Reshaping a minibinder against a Micrococcales flavoprotein

The target is a flavoprotein domain-containing protein from Micrococcales, and the sequence used here may represent just one domain. The binding site spans several helices and nearby loops, where exposed hydrophobic side chains lie among serines and arginines.

Target sequence: MRVTMVATGAVSAAHLPMYLSWLRRREAHGLERIVMTRSASQFVSPLSLRSIARVPVIQDDWESFSTADLHHVELGESSDVILVYPATVNYLMRVSLLAFDTPSVAAIATGECTTVLCPSLPPRIVAHPLYTAARQRIESVPRYRMVEPVAGESLASAAPGSVPPPLWELWPELEGMVTQP

The starting design is a 92-residue minibinder that meets this surface with its beta strands and connecting loops.

Starting sequence: GYSIEIFEDDNSIFVIVEGDKDSENPVEDLKDALKDILKKYKLDKKVKLSDKTLEKLLKSPSYGAILTVGDGVILTIPPYGDKIQIGLQVRR

Predicted structure:
């Protein structure tokens, strides 16, 4: 199974080095590349992720894709799963509204592979009507999967936020999420 | 016992410490390992983390933790860990 990870700028991205160290120790884990938003680099170093996961790490902008000779259509065609981990509210809104301002959203929108979205939410957002509307738009697309977030500690909050489940719990479930023709 | 992995580049250090399953006291082993790492990178006076806080976090794996413990220093403890682990990220 070929997986492209998209890491976006939620505090829970700080767990990625540990999660990727776990993943690297698995034979044939299937991770082929990491695409990082600029905001994700504020929580974790791209070089650390490349060193730990031993896959290419590419910034989520058109110039970086061009430099890497990577077209967003090819990213969708070369992936069985695009895993957005963590997925910020801003990223989810952009996916739900077809905001093609970055290559990763364009690949998700125009490709036919399964997209698995793992929300990382501030405490009050899970109940917000605009989030609910975005979630419903995403869930109406058969190849999009939303992963229920779990309770997690937040660096910037006195109250627990909602974060993706740990990668070692999610990764074994990815094959079962792949959309069948 | 414990194992350590270190990943270092020009502007950042990431350290993973994992407790040995067979250790008699893996929480204490990780505390000792963290102290040695902080001293190695000259962070022992810059990091603000009490032994009691660390011990509590290591014994309560349900939520995990992400803590700013100094300027540019983030400590992570993964949720739902089968293993007792600490991640330390240092950015400059």
């Amino acid at each position: 199974m070929r997986v492209t990870m998209v890491a976006t700028g939620a505090v829970s991205a700080a767990h990625l080095p540990m999660y990727l160290s776990w993943l690297r120790r698995r034979e044939a884990h299937g991770l082929e590349r990491i695409v990082m938003t600029r905001s994700a680099s504020q929580f974790v170093s791209p070089l650390s992720l490349r060193s730990i996961a031993r896959v290419p790490v590419i910034q989520d902008d058109w110039e970086s894709f061009s430099t890497a000779d990577l077209h967003h259509v090819e990213l969708g065609e070369s992936s069985d799963v695009i895993l957005v981990y963590p997925a910020t509210v801003n990223y989810l809104m952009r996916v739900s509204l077809l905001a093609f301002d970055t290559p990763s959203v364009a690949a998700i929108a125009t490709g036919e592979c399964t997209t698995v979205l793992c929300p990382s939410l501030p405490p009050r957002i899970v109940a917000h009507p605009l989030y609910t509307a975005a979630r419903q738009r995403i869930e109406s697309v058969p190849r999009y999967r939303m992963v229920e977030p779990v309770a997690g500690e937040s660096l910037a909050s006195a109250a627990p936020g909602s974060v993706p489940p740990p990668l070692w719990e999610l990764w074994p479930e990815l094959e079962g999420m792949v959309t069948q023709p | 016992g414990y194992s350590i992995e270190i990943f270092e580049d020009d502007n950042s250090i990431f350290v993973i410490v994992e407790g040995d399953k067979d250790s008699e006291n893996p929480v204490e082993d990780l505390k000792d390992a963290l102290k040695d790492i902080l001293k190695k990178y000259k962070l022992d006076k810059k990091v603000k983390l009490s032994d009691k806080t660390l011990e509590k976090l290591l014994k309560s794996p349900s939520y995990g933790a992400i803590l700013t413990v100094g300027d540019g220093v983030i400590l992570t403890i993964p949720p739902y860990g089968d293993k007792i682990q600490i991640g330390l990220q240092v950015r400059r």

All the structures and effects on binding described here come from calculation, not experiment. Each variant is made from the best design so far, called the baseline, and compared with it. Changes are always to the binder.

1. The variant p.Asn11Glu + p.Arg91Phe alters a loop and strand 5. Asn11 has no lasting partner, while Arg91 hydrogen-bonds to the backbone of target Ser41 and Gln42. Predicted binding is stronger, and both changes enter the baseline. Glu11 rests against target Leu47 and Phe91 against target Val44 and Ser45, where binder Gln89 also gains contacts. An aromatic face may suit this patch better than a flexible, charged chain, though either change could supply the gain.

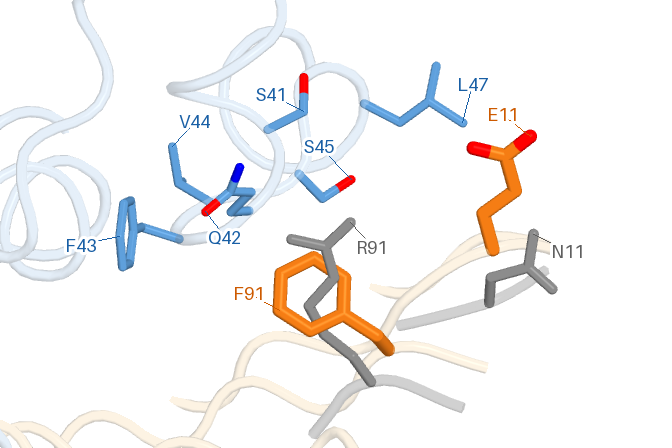
Binder changes p.Asn11Glu + p.Arg91Phe beside target Ser41 through Ser45 and Leu47, with old side chains gray, new ones orange and target residues blue. Dashes in these pictures mark polar contacts in a single prediction; only those that persist from model to model count as bonds in the text.

2. In p.Ile16Val + p.Leu67Asn, the original Ile16 on strand 2 sits against target Met18, and Leu67 on strand 3 grazes target Leu155. The variant scores far below the baseline and is dropped. The calculation cannot place it reliably on the target, so its contacts are unknown. Both changes remove hydrophobic surface, which might undermine the interface or the binder's own fold.

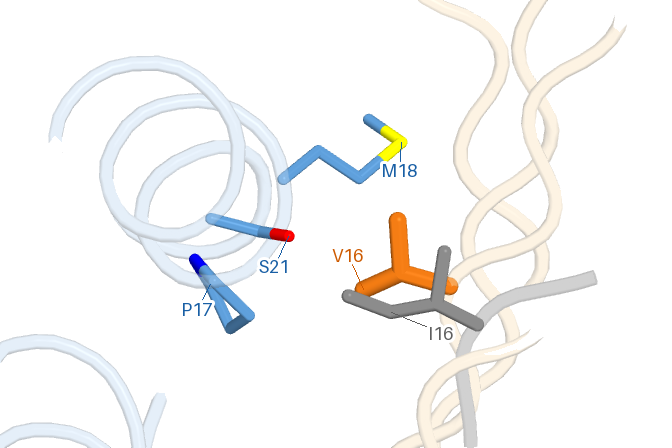
The p.Ile16Val change with target Pro17, Met18 and Ser21.

3. Two loop tyrosines are replaced in p.Tyr63Trp + p.Tyr80Leu. Tyr63 lies along target Ala151, Gly152 and Glu153, while Tyr80 brushes target Trp168 and Glu169. Predicted affinity is lower, so the baseline stays. Trp63 retains only target Glu153, and Leu80 skims target Trp168. The larger ring at position 63 may fit the target loop less well, although its effect is not isolated.

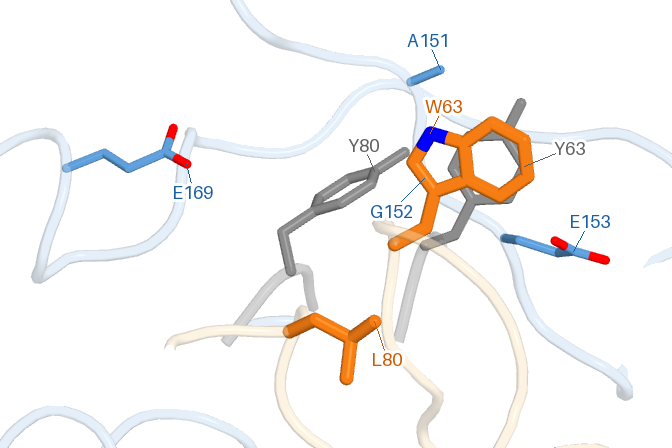
The p.Tyr63Trp + p.Tyr80Leu changes with target Ala151, Gly152, Glu153 and Glu169.

4. Next comes p.Ile77Tyr + p.Phe91Leu. Ile77 on strand 4 just reaches target His15, and Phe91 covers target Val44 and Ser45. The calculation strongly disfavors the pair, and neither is kept. Tyr77 remains marginal to the interface, Leu91 only grazes target Gln42 and Ser45, and binder Gln89 loses its hydrogen bond to the Ser45 backbone. Leucine may be a poor substitute for a flat ring, and tyrosine could also crowd the binder's fold.

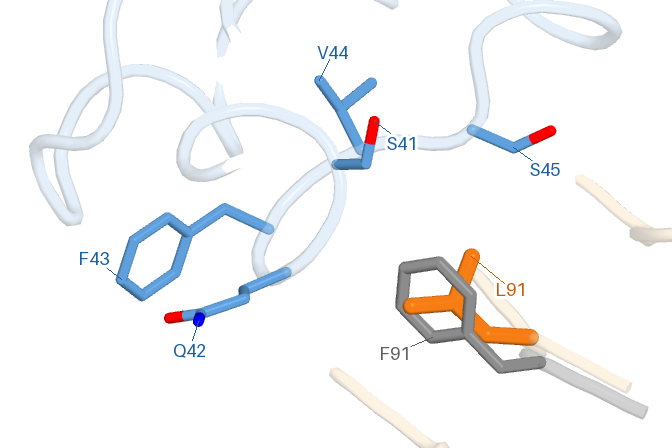
The p.Phe91Leu change beside target Ser41 through Ser45.

5. With p.Phe14Leu + p.Pro79Val, the changes fall on strand 2 and a loop. Phe14 contacts target Pro17, Met18 and Ile52, and Pro79 meets target Tyr19 and Pro166. Predicted binding is much weaker, leaving the baseline in place. Leu14 touches target Pro17, Ser48 and Ile52 but misses Met18, while Val79 lets go of target Tyr19. Phenylalanine's reach and proline's rigidity may both matter.

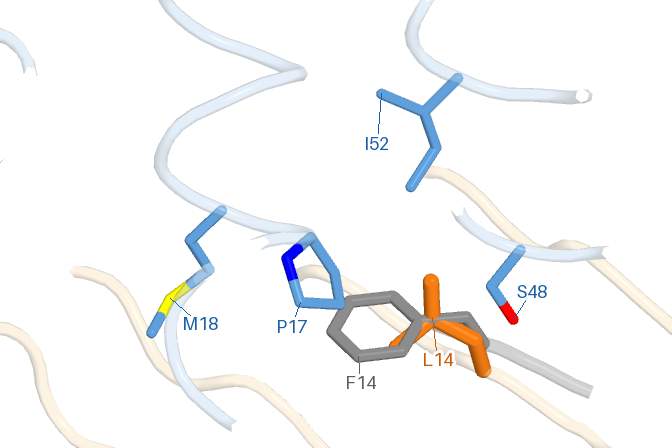
The p.Phe14Leu change among target Pro17, Met18, Ser48 and Ile52.

6. The variant p.Ile74Val + p.Tyr80Gln replaces a strand 4 isoleucine that leans on target Phe43, and the loop tyrosine near target Trp168 and Glu169. It scores far below the baseline and is discarded. Neither new residue holds a steady contact, and binder Phe14, Gln89 and Phe91 lose some packing too. Shortening position 74 may unsettle how the sheet sits, though Gln80 could contribute.

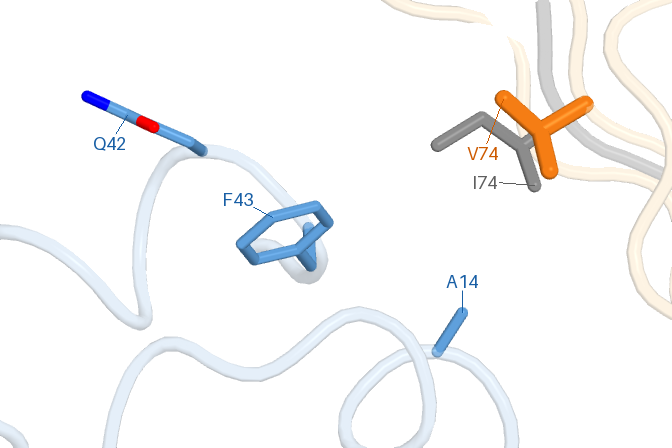
The p.Ile74Val change with target Ala14, Gln42 and Phe43.

7. In p.Glu5Tyr + p.Ile77Gln, the outgoing Glu5 on strand 1 hydrogen-bonds to target Ser21 and forms a salt bridge with target Arg24. Ile77 lightly touches target His15. Predicted affinity is much lower, and the baseline holds. Tyr5 finds no stable partner, Gln77 still only skims His15, and binder Gln89 loses its bond to the target Ser45 backbone. The lost polar contacts are one possible cause; another is that the binder's fold needs isoleucine at position 77.

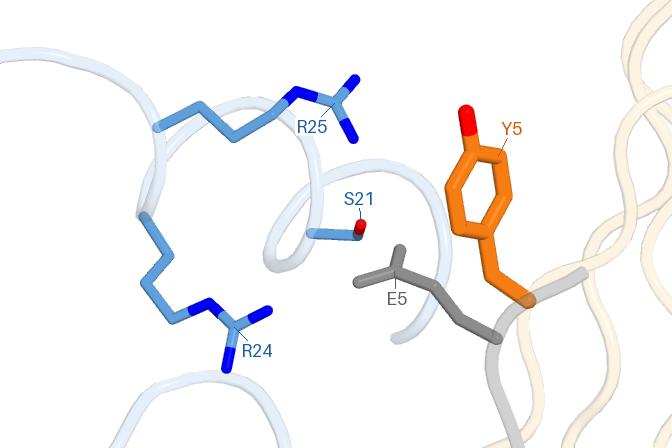
The p.Glu5Tyr change near target Ser21, Arg24 and Arg25.

8. The pair p.Leu54Val + p.Pro79Lys involves a helix 2 leucine with no regular target contact and the proline that meets target Tyr19 and Pro166. The calculation disfavors it, so it is set aside. Val54 makes no steady contact either, while Lys79 trades the proline's packing for a backbone hydrogen bond to target Trp168. New bonds from binder Ser60 and Ser62 to target Glu153 apparently fail to compensate. As in variant 5, proline may be the better fit for this loop.

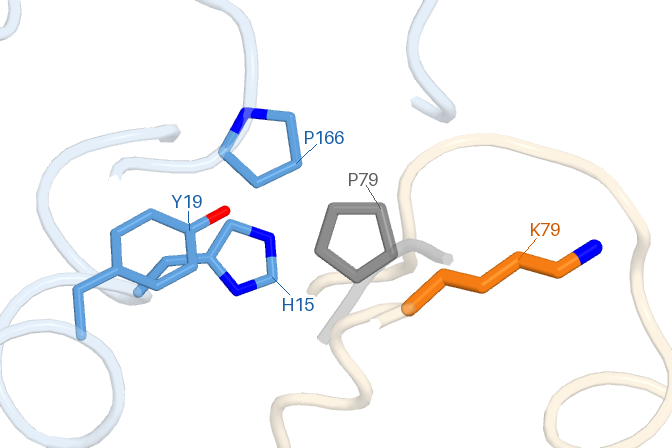
The p.Pro79Lys change with target His15, Tyr19 and Pro166.

9. Two leucines arrive with p.Glu5Leu + p.Ile16Leu. Glu5 bonds to target Ser21 and Arg24, and Ile16 contacts target Met18. This variant scores above the baseline and replaces it. Leu5 only brushes target Arg24 and Ile52, while Leu16 stays against Met18. Binder Phe7, Glu18 and Thr76 gain contacts with target Leu47, Ser21 and Met18, respectively, suggesting that the sheet settles more snugly. Neither change can take sole credit, but the Glu5 salt bridge is dispensable here, so its loss alone is unlikely to explain variant 7.

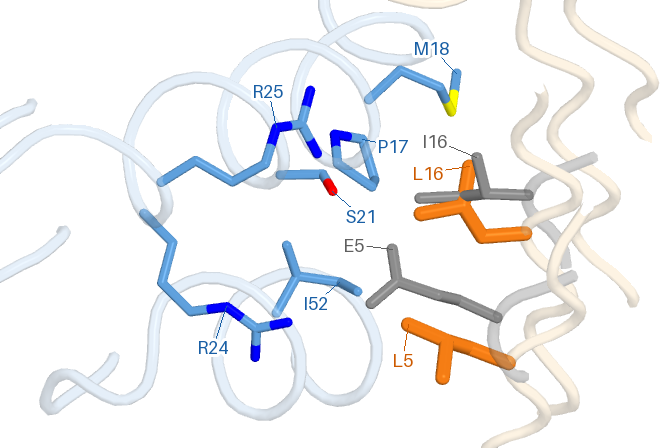
The p.Glu5Leu + p.Ile16Leu changes with target Pro17, Met18, Ser21, Arg24, Arg25 and Ile52.

10. In p.Phe7Tyr + p.Tyr80Leu, Phe7 on strand 1 starts against target Leu47, Ser51 and Ile52. Tyr80, in this baseline, makes a backbone hydrogen bond to target Trp168. Predicted binding is essentially unchanged, and the variant is not adopted. Tyr7 keeps the same partners, while Leu80 only grazes Trp168. The added hydroxyl and the loss of the loop's ring both seem tolerable, unless their effects cancel.

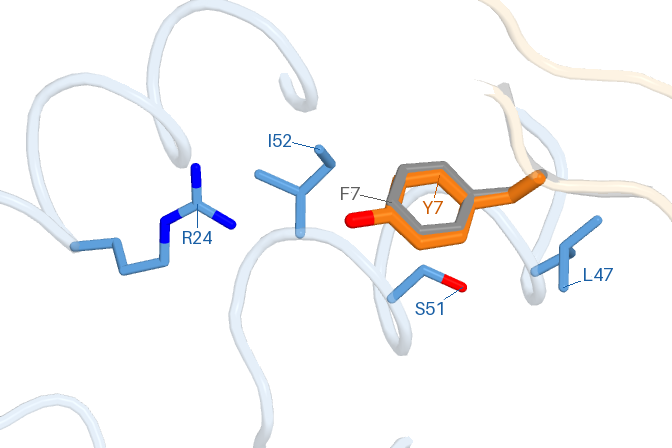
The p.Phe7Tyr change with target Arg24, Leu47, Ser51 and Ile52.

11. Both changes in p.Gln85Met + p.Phe91Arg lie on strand 5. Gln85 touches target Met18 and hydrogen-bonds to its backbone, while Phe91 covers target Val44 and Ser45. Predicted affinity is far lower, so neither carries forward. Met85 keeps the packing, but its side chain cannot donate the hydrogen bond. Arg91 bonds to the target Ser41 backbone and gives up the ring's contacts. This fits a preference for phenylalanine at 91, with the lost amide at 85 a possible further cost.

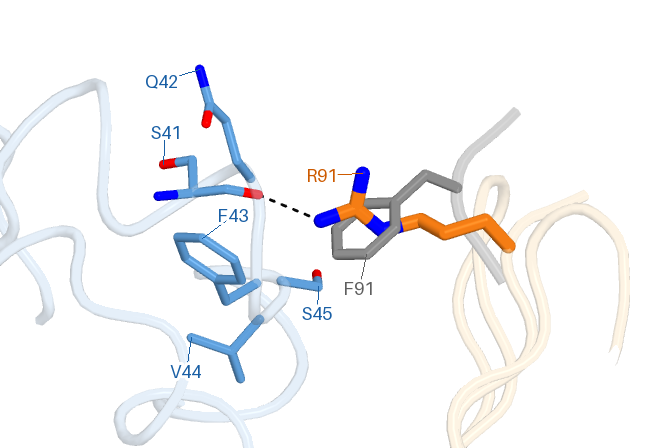
The p.Phe91Arg change alongside target Ser41 through Ser45.

12. The variant p.Ser60Val + p.Leu67Glu replaces a loop serine with no consistent partner and a leucine that now rests on target Leu155. It is heavily disfavored by the calculation and left behind. No dependable bound arrangement emerges. As in variant 2, position 67 becomes polar, suggesting that it needs a hydrophobic side chain, although neither variant tests that alone.

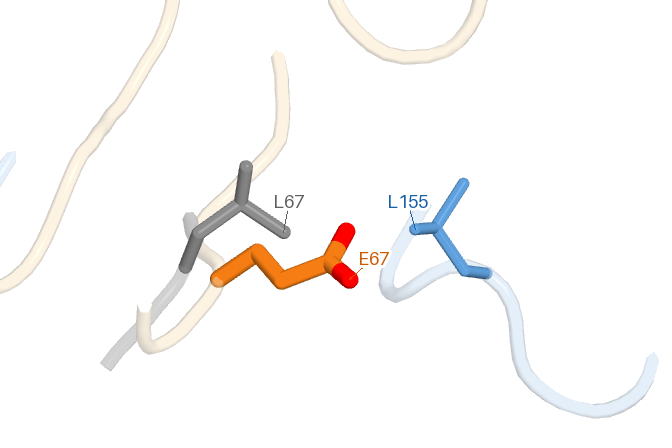
The p.Leu67Glu change near target Leu155, with the variant overlaid on the baseline's pose.

13. For p.Ser12Met + p.Tyr80Leu, the starting contacts are light ones from Ser12 on strand 2 to target Ser45 and Leu47, plus Tyr80's backbone bond to target Trp168. Predicted binding is far weaker, and the baseline is retained. The variant's placement on the target is uncertain. Since Leu80 is tolerated in variant 10, suspicion falls on Met12, which may be too bulky for this spot.

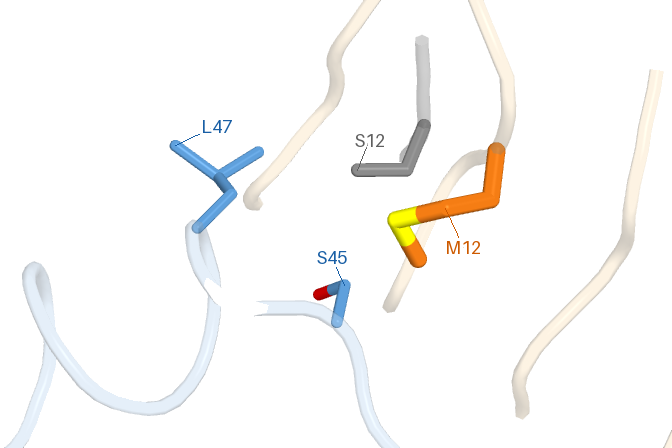
The p.Ser12Met change near target Ser45 and Leu47, with the variant superimposed on the baseline's pose.

14. The changes p.Leu16Phe + p.Gln85Leu affect residues that both touch target Met18, with Gln85 also bonding to its backbone. The result scores far below the baseline and is not kept. There is no trustworthy model of this complex. Phenylalanine might crowd Met18, and leucine cannot make glutamine's side-chain hydrogen bond, but either explanation is tentative.

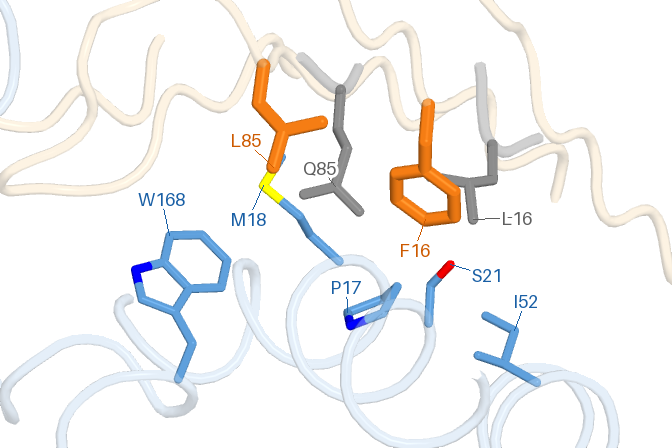
The p.Leu16Phe + p.Gln85Leu changes with target Pro17, Met18, Ser21, Ile52 and Trp168.

15. In p.Glu18Ala + p.Tyr63Leu, the original Glu18 on strand 2 hydrogen-bonds to target Ser21 and pairs with the charge of target Arg25. Tyr63 lies against target Ala151 and Gly152. Predicted affinity is much lower, and the baseline stands. Ala18 has no lasting contact, Leu63 only skims target Ala151 and Glu153, and binder Thr76, Pro78 and Tyr80 lose contacts. Losing the charge pair, the broad ring or both probably loosens the fit.

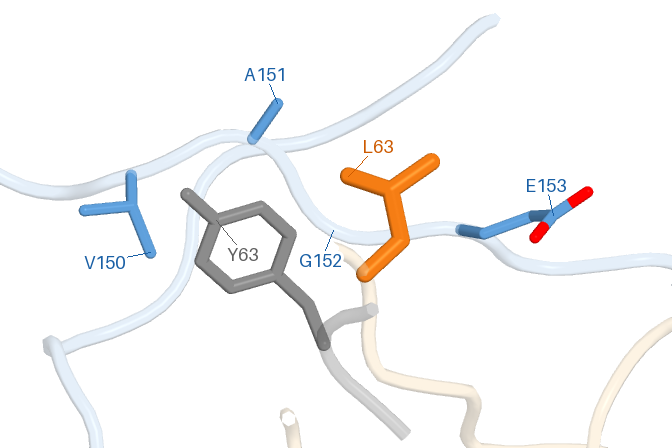
The p.Tyr63Leu change beside target Val150 through Glu153.

The best design overall is variant 9, which carries p.Glu5Leu + p.Asn11Glu + p.Ile16Leu + p.Arg91Phe. It scores far above the starting design, and its interface is predicted with confidence.

Final sequence: GYSILIFEDDESIFVLVEGDKDSENPVEDLKDALKDILKKYKLDKKVKLSDKTLEKLLKSPSYGAILTVGDGVILTIPPYGDKIQIGLQVFR

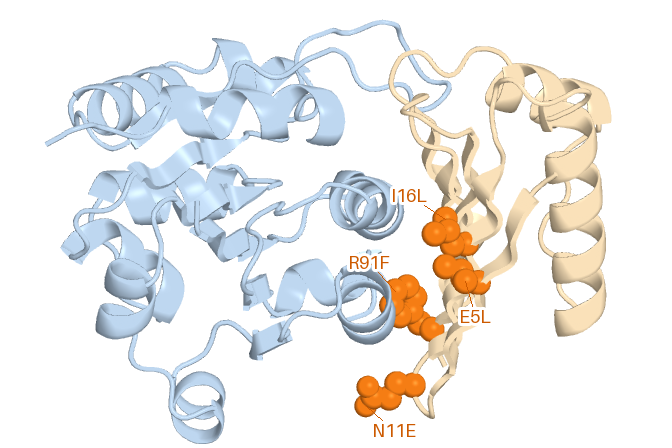
The final complex, with the target pale blue, the binder pale orange and side chains that differ from the start shown as orange spheres.

For this target, the predictions favor a largely hydrophobic sheet supported by well-placed polar groups. Because changes come in pairs, individual preferences remain inferences. Around target Met18, the favored binder residues are an aromatic Phe14, a medium-sized Leu16 and a Gln85 that can bond to the backbone. Nearby, the binder's acidic Glu18 engages target Ser21 and Arg25, while its Ile66 and Thr76, never varied, cover target Ala14.

Along target Phe43 through Ile52, the predictions favor binder Ile74, a flat Phe91, either phenylalanine or tyrosine at position 7 and a small Ser12, with Gln89 supplying hydrogen bonds. Against the target's loops, they favor the binder's aromatic Tyr63, hydrophobic Leu67 and rigid Pro79. A salt bridge from binder position 5 appears optional.

The disfavored variants suggest what to avoid in the binder: polar residues at 67, extra bulk at 12, valine or phenylalanine at 16, shorter side chains at 18 or 74, and leucine in place of the rings at 14, 63 or 91. Replacing Ile77, Pro79 or Gln85 also consistently accompanies weaker predicted binding.